The surface this binder covers belongs to a bacterial four helix bundle protein and draws on separate stretches of its chain: the N-terminal segment, a loop in the middle with the start of the following helix, and the C-terminal end. It offers a mix of loop backbone, hydrophobic side chains and positive charges.

Target sequence: METVKSYRDLKVWQRAMDLAVAAYELTRGFPRDEQFGLTSQIRRATVSTAANIAEGYGRSTKGAYLSFLRIAQGSLKEVETHLILATRVSVCTETATKPLLEETDELGRMLRALIVRLEQHVDR

The binder is a helical miniprotein of 83 residues.

Starting sequence: SENLADLSRRELITLVYFPFLWLAENEDEFSPETKKEFEKREKRFHKLMDKVSKNGGPDSKEAEKLYKKLNKLYERYMKEKEQ

Predicted structure:
Amino acid sequence: METVKSYRDLKVWQRAMDLAVAAYELTRGFPRDEQFGLTSQIRRATVSTAANIAEGYGRSTKGAYLSFLRIAQGSLKEVETHLILATRVSVCTETATKPLLEETDELGRMLRALIVRLEQHVDR
Amino acid sequence: SENLADLSRRELITLVYFPFLWLAENEDEFSPETKKEFEKREKRFHKLMDKVSKNGGPDSKEAEKLYKKLNKLYERYMKEKEQ
Repeated sequence: METVKSYRDLKVWQRAMDLAVAAYELTRGFPRDEQFGLTSQIRRATVSTAANIAEGYGRSTKGAYLSFLRIAQGSLKEVETHLILATRVSVCTETATKPLLEETDELGRMLRALIVRLEQHVDR
Repeated sequence: SENLADLSRRELITLVYFPFLWLAENEDEFSPETKKEFEKREKRFHKLMDKVSKNGGPDSKEAEKLYKKLNKLYERYMKEKEQ
């Protein structure tokens, strides 16, 4: 069936969830002393990306939904930053982060495309 | 239709909002015919959302009509993909 009724049907949310899963898998291998550092920060930011896409679902206007999509964009930039830092401080390898960074880039493009589409008539 | 009349403003926005976004996410895969229909529905979507931004919002019949047309377009696209 049938109809698109939820944020769960959107590719952007599905891929944000997949990114969060991949981040959990990556950070499971991080050293224990990062438990409250990079591990926690990366996991929080990827979960926040998906959560803010979903949060717009409960809002009554395009403007309100756009605000949450923009928050999701910010969380995604945090993910990017933490992943790059994790490589630079040798917590994980560049090979391990590369697929997540590529997905972060693609997800960012998807978020921007939706935001631009909604902005065409938004500030009314 | 009477069930739609009981929907809150948020529920009305959700009713048409996410099918529109879903179709937008998949626009690059549309046939020329499906893309032409999507552009027509997109114009209606923005007019409906302008009414939500102003006083009163859209009437429930207008929202239901667009919802049905977006679902029809979704079904057409899904059939095209299966072929």

All structures and outcomes here are predictions, and none has been checked by experiment. Each candidate is made from the best design so far and compared with it. At the outset that is the starting design, which the calculation cannot place reliably on the target, so its contacts are unknown.

What do L21F and E25D do in the binder's first helix? One swaps leucine for an aromatic ring, and the other shortens an acidic side chain.

Result: The pair is disfavored by the calculation and dropped. Its placement is still uncertain, leaving no contacts to explain why.

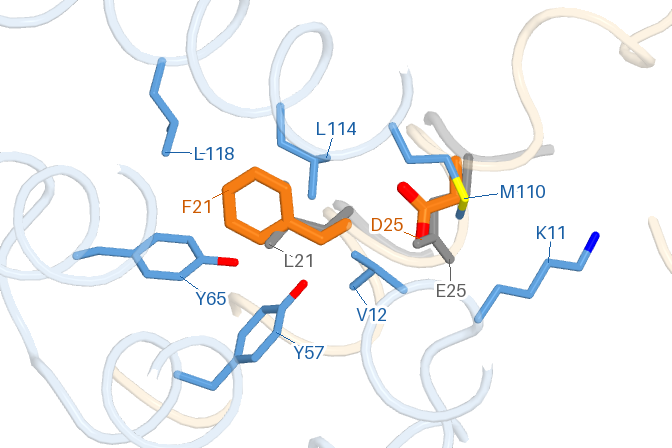
L21F and E25D near target K11, V12, Y65 and L118, with old side chains in gray, new ones in orange and target residues in blue. In every panel, a dashed line is a polar contact in that particular model; the description keeps to bonds found in a majority of the models.

What if two binder glutamates give up their negative charge, through E27Y in the first helix and E42H in the second?

Result: This candidate ranks lower, again without a dependable structure to interpret. The starting design stays.

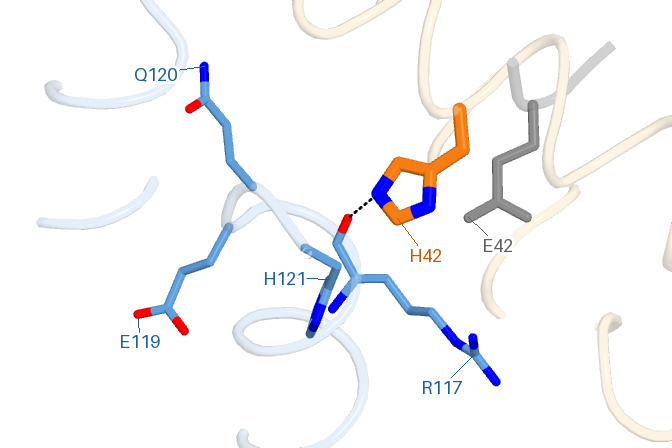
E42H beside target R117, E119, Q120 and H121.

Does E29D, which keeps the charge but shortens the side chain late in the first helix, make a difference?

Result: The ranking is about the same and the binding position remains unresolved, so E29 is retained.

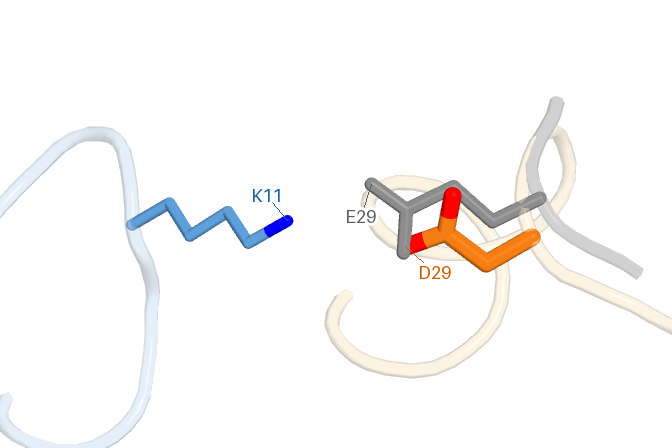
E29D with target K11.

How does F18M fare, replacing a rigid ring in the first helix with flexible methionine?

Result: Predicted binding is essentially unchanged. Methionine does not settle the binder onto the target and is not kept.

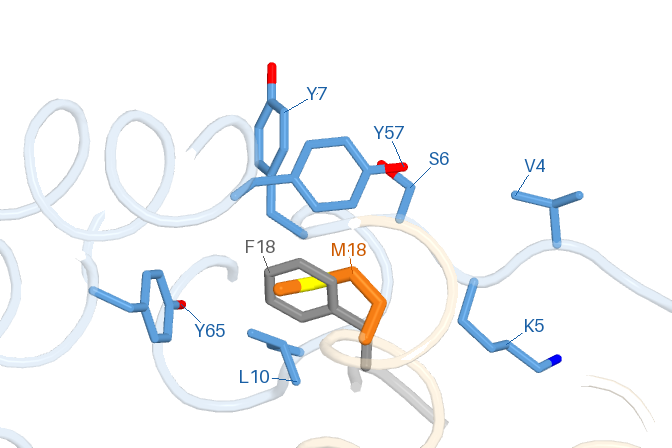
F18M among target V4, K5, S6, L10 and Y57.

What about leucine there, F18L, together with T14N, which puts an amide one helical turn away?

Result: The pair is predicted to boost binding and becomes the best design so far, now with a defined position on the target. Binder L18 nestles against target V4, K5, S6, L10 and Y57. Binder N14 rests on target S60 and hydrogen bonds to the backbone of R59 and S60. Leucine plausibly fits the partly hydrophobic patch, while an amide suits exposed loop backbone, but their contributions cannot be separated.

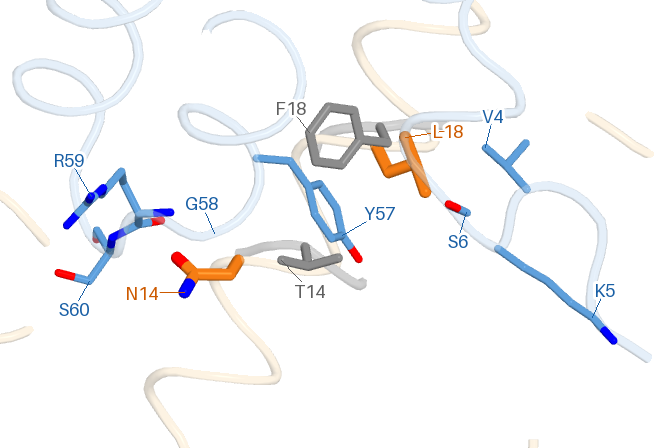
F18L and T14N with target V4 to S6 and Y57 to S60.

Binder P19, in the first helix, only grazes target V4. What comes of P19R?

Result: This mutation is expected to enhance affinity greatly, and it is carried forward. R19 hydrogen bonds to the backbone of target V4. Elsewhere, binder I13 meets target S60 and binder N14 meets Y57, while binder R10 and E75 lose their packing against S60 and M1, respectively. The new bond probably helps, as may removing proline, which lacks the backbone NH a regular helix needs.

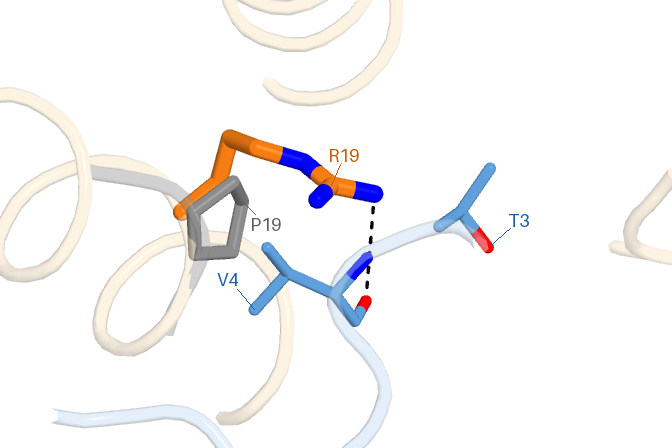
P19R next to target T3 and V4.

In the same helix, binder W22 lies against target V4 and D9. How does the smaller ring of W22F compare?

Result: It ranks far lower, so tryptophan stays. F22 reaches V4 but not D9, and binder N14 loses target Y57, although binder E29 gains a salt bridge to target K11. The broader tryptophan ring seems to cover this N-terminal stretch better.

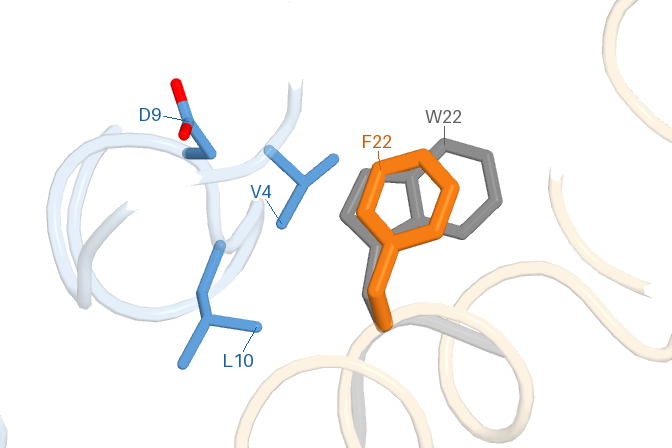
W22F against target V4, D9 and L10.

Binder E82, at the end of the third helix, has no consistent contact with the target. What happens with E82M?

Result: The calculation strongly disfavors it, and it is discarded. Methionine makes no lasting contact either, so the interface does not explain the drop.

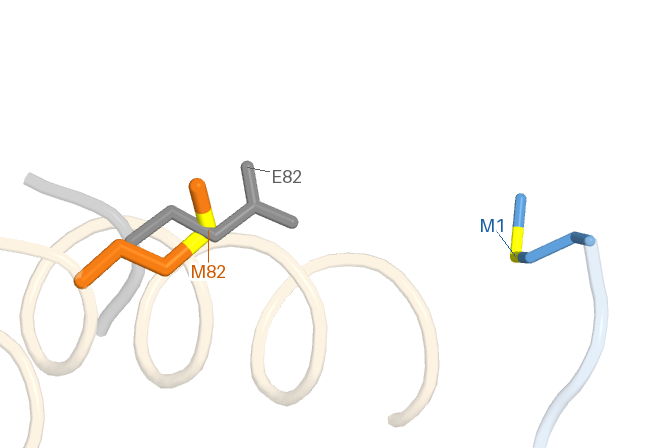
E82M shown with target M1.

From the second helix, binder E42 leans on target R117 and forms a salt bridge with it. What is the effect of E42A?

Result: The candidate is predicted to bind more weakly and is not kept. Alanine hardly reaches R117. Binder A24 and E39 pick up contacts with that arginine, and binder E25 with target L114, but these apparently do not make up for the original charge pair.

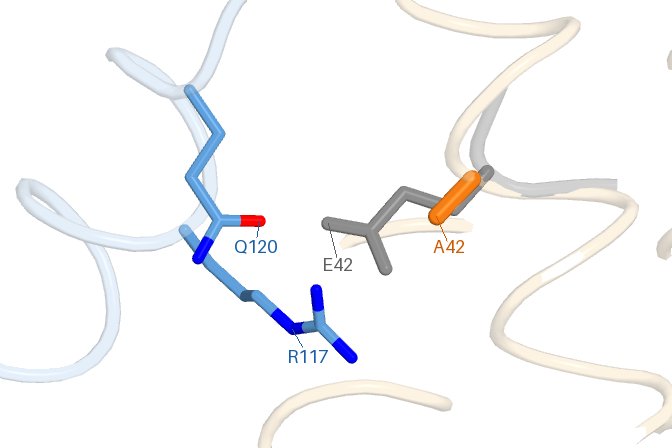
E42A near target R117 and Q120.

Binder N26, in the first helix, hydrogen bonds to target K11. How does N26R fare?

Result: It ranks higher and becomes the best design so far. R26 lies against K11, even though this brings like charges close. Meanwhile binder E29 forms a salt bridge with K11, and binder W22 gains a hydrogen bond to the backbone of target D9. These neighboring gains may outweigh the repulsion, a reminder to look beyond the mutated residue.

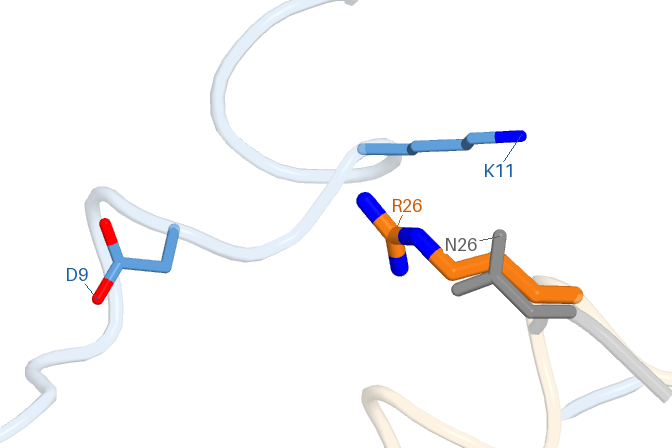
N26R alongside target D9 and K11.

Binder R10, early in the first helix, hydrogen bonds to the backbone of target G58 and touches S60, while binder K47 in the second helix just brushes target V122. What do R10A and K47R do together?

Result: They are predicted to diminish binding, and neither is kept. R47 sits more firmly against V122, but A10 loses the backbone bond and scarcely meets S60. The hydrogen bond from binder H46 to target K62 also disappears. A looser hold on the target's middle stretch is a plausible cause, though neither mutation is tested alone.

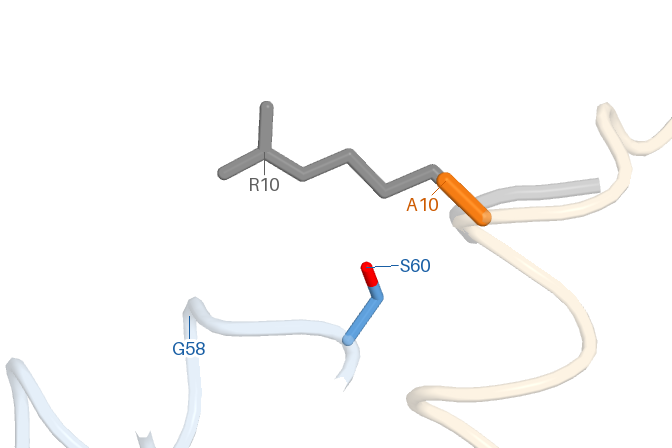
R10A by target G58 and S60.

Binder Y17, in the first helix, contacts target T61, K62, Y65 and L118 and hydrogen bonds to the K62 backbone. Binder E2 sits in a loop with no regular target partner. What follows from E2L with Y17M?

Result: Affinity is expected to fall sharply, and the pair is dropped. The binder shifts position, so its new methionine meets the target's own M17, V47 and A51, and binder R10 loses its bond to target G58. Since L2 stays out of contact, the change at 17 is the likelier cause, but that is an inference.

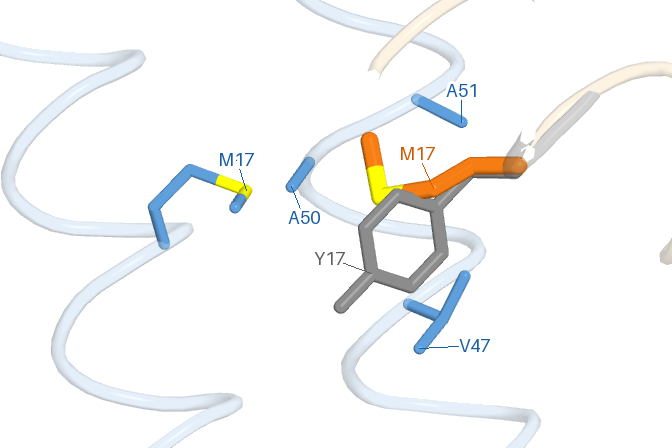
Y17M with target M17, V47, A50 and A51, the old binder superimposed on the new pose.

What if that same tyrosine becomes isoleucine, Y17I, alongside S53D at a second-helix position with no persistent target contact?

Result: The calculation favors this candidate, and both mutations are carried forward. I17 fits against target S60, T61 and Y65, while D53 lightly skims T61, K62 and G63. Binder N14 gains a bond to the S60 backbone, and binder V52 meets T61. Tyrosine is evidently dispensable here. A compact, branched side chain may let the loop sit closer, though D53 could share the credit.

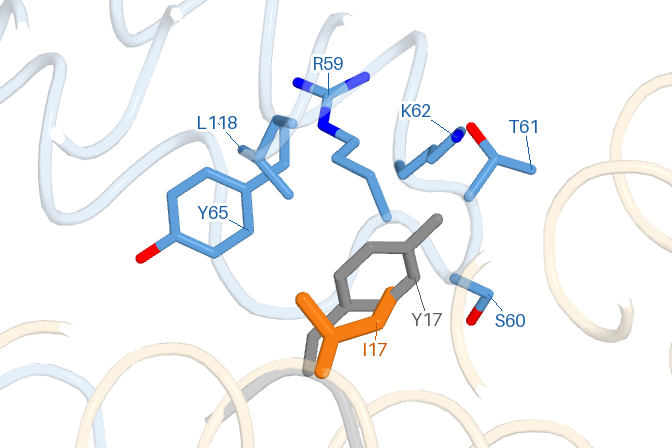
Y17I among target S60, T61, K62, Y65 and L118.

Binder M78, in the third helix, has no stable partner on the target. Does M78F change the picture?

Result: The ranking hardly moves, so M78 stays. F78 reaches target M1 and binder Y74 rests on target T3, but binder W22 loses its bond to the D9 backbone. The gains and the loss may cancel.

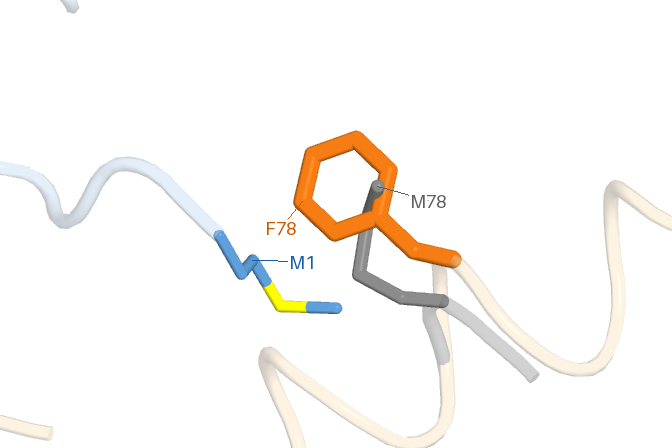
M78F with target M1.

Binder L18 sits against target V4, K5, S6, L10 and Y57, and binder R19 touches V4 and bonds to its backbone. How do L18R and R19H perform?

Result: The candidate is predicted to bind much more weakly and is set aside. R18 keeps V4 and Y57, adding a backbone hydrogen bond with the latter, but loses the rest of the patch. H19 touches target K5 and gives up the V4 bond, and binder N14 rearranges its bonds along the middle loop. Putting charge in a leucine's place and removing the reach of R19 could both be costly.

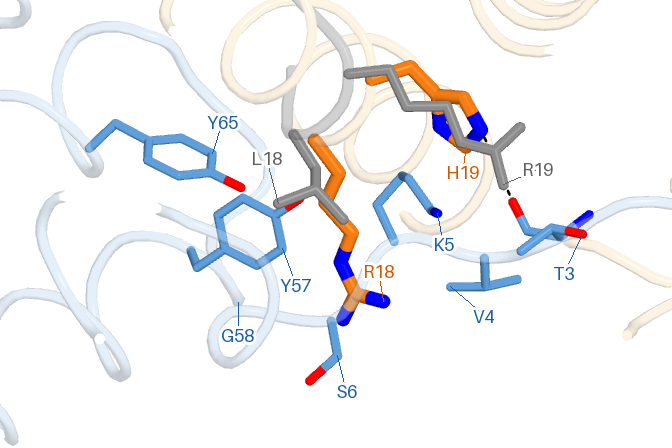
L18R and R19H near target V4, K5, S6 and Y57.

In the first helix, binder L15 makes only glancing contact with target V4 and K5, as does binder A24 with target L114 and R117. What do the polar replacements L15Q and A24E bring?

Result: Expected affinity stays about level, and the pair is not adopted. Q15 hydrogen bonds to target Y57 and the K5 backbone, and E24 contacts L114 and forms a salt bridge with R117. However, binder I17 loses target T61 and binder E25 loses L114. New polar bonds may only repay such losses and the cost of shedding water.

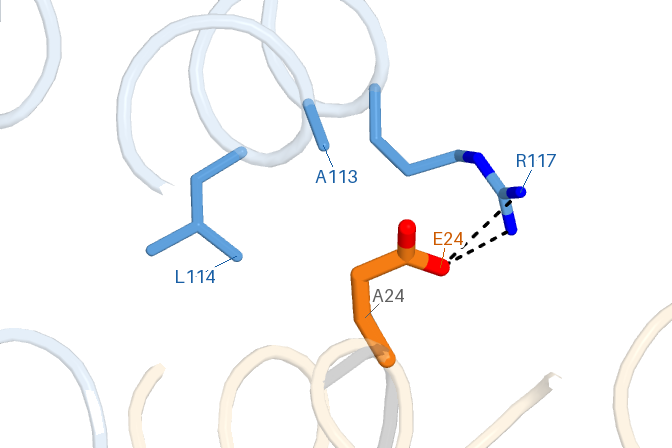
A24E beside target A113, L114 and R117.

Binder R10 and N14 both hydrogen bond to target S60 and the G58 backbone. What happens with R10Q and N14D?

Result: This candidate ranks about the same, leaving the best design so far in place. Both new residues still touch and hydrogen bond to S60, and D14 lies against Y57 and G58, though the bonds to G58 are gone. The loop seems to tolerate different polar partners when S60 stays engaged.

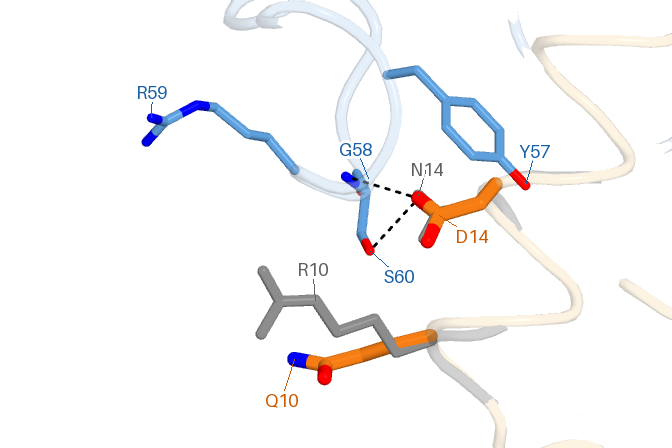
N14D and R10Q along target Y57, G58, R59 and S60.

Binder E29 forms a salt bridge with target K11, and binder E42 with target R117. What if both turn hydrophobic, through E29V and E42L?

Result: The pair is heavily disfavored by the calculation and rejected. The binder can no longer be placed with confidence. Loss of the charge pairs is a likely reason, in keeping with E42A, but there are no trustworthy new contacts to inspect.

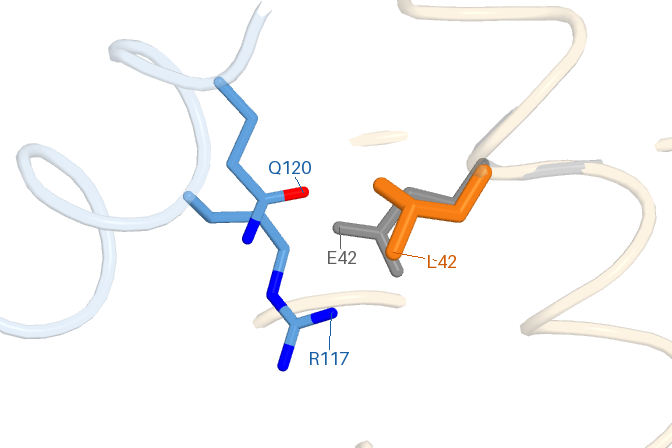
E42L with target R117 and Q120, the variant superimposed on the earlier design's pose.

The best design overall is the one reached with Y17I and S53D, which also carries T14N, F18L, P19R and N26R. It ranks far higher than the start and has a confidently predicted interface.

Final sequence: SENLADLSRRELINLVILRFLWLAEREDEFSPETKKEFEKREKRFHKLMDKVDKNGGPDSKEAEKLYKKLNKLYERYMKEKEQ

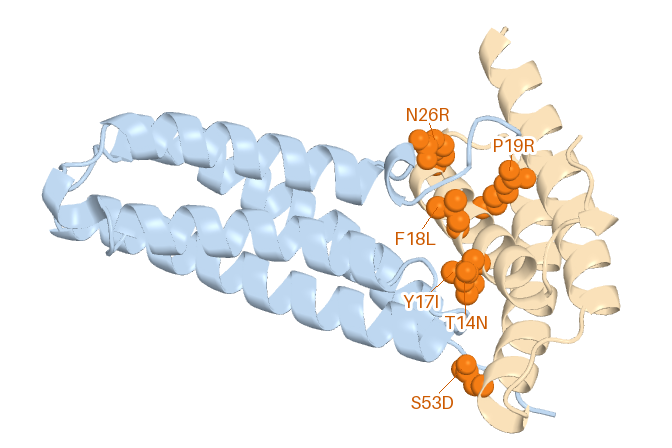
The whole final complex, with the target in pale blue, the binder in pale orange and side chains that differ from the start as orange spheres.

What, then, does this target want from a binder? The predictions favor a first helix that engages both the target's N-terminal segment and its middle loop. On the N-terminal side, that means leucine at binder position 18 against target V4, L10 and Y57, arginine at 19 reaching the V4 backbone, and tryptophan at 22 spanning V4 and D9. The evidence is clearest for 19 and 22, where single mutations have large predicted effects. At the middle loop, the calculation favors hydrogen-bonding side chains at binder positions 10 and 14 around target S60, and isoleucine at 17, at least in the company of D53.

Around this center, the predictions favor acidic partners for the target's positive charges: binder E27 and E42 at R117, and binder E29 at K11, with arginine at 26 alongside. In the final model, binder L21 and F45 also cover target L118, binder E25 bonds to the backbone of K11 and V12, and binder H46 and D50 link K62 with the target's C-terminal end, though none of these is tested alone.

The calculation argues against proline at binder position 19, a smaller ring at 22, removing the acid at 42 and, for unexplained reasons, methionine at 82. Alanine at 10, methionine at 17 and arginine at 18 also deserve caution, although each is disfavored only as part of a pair.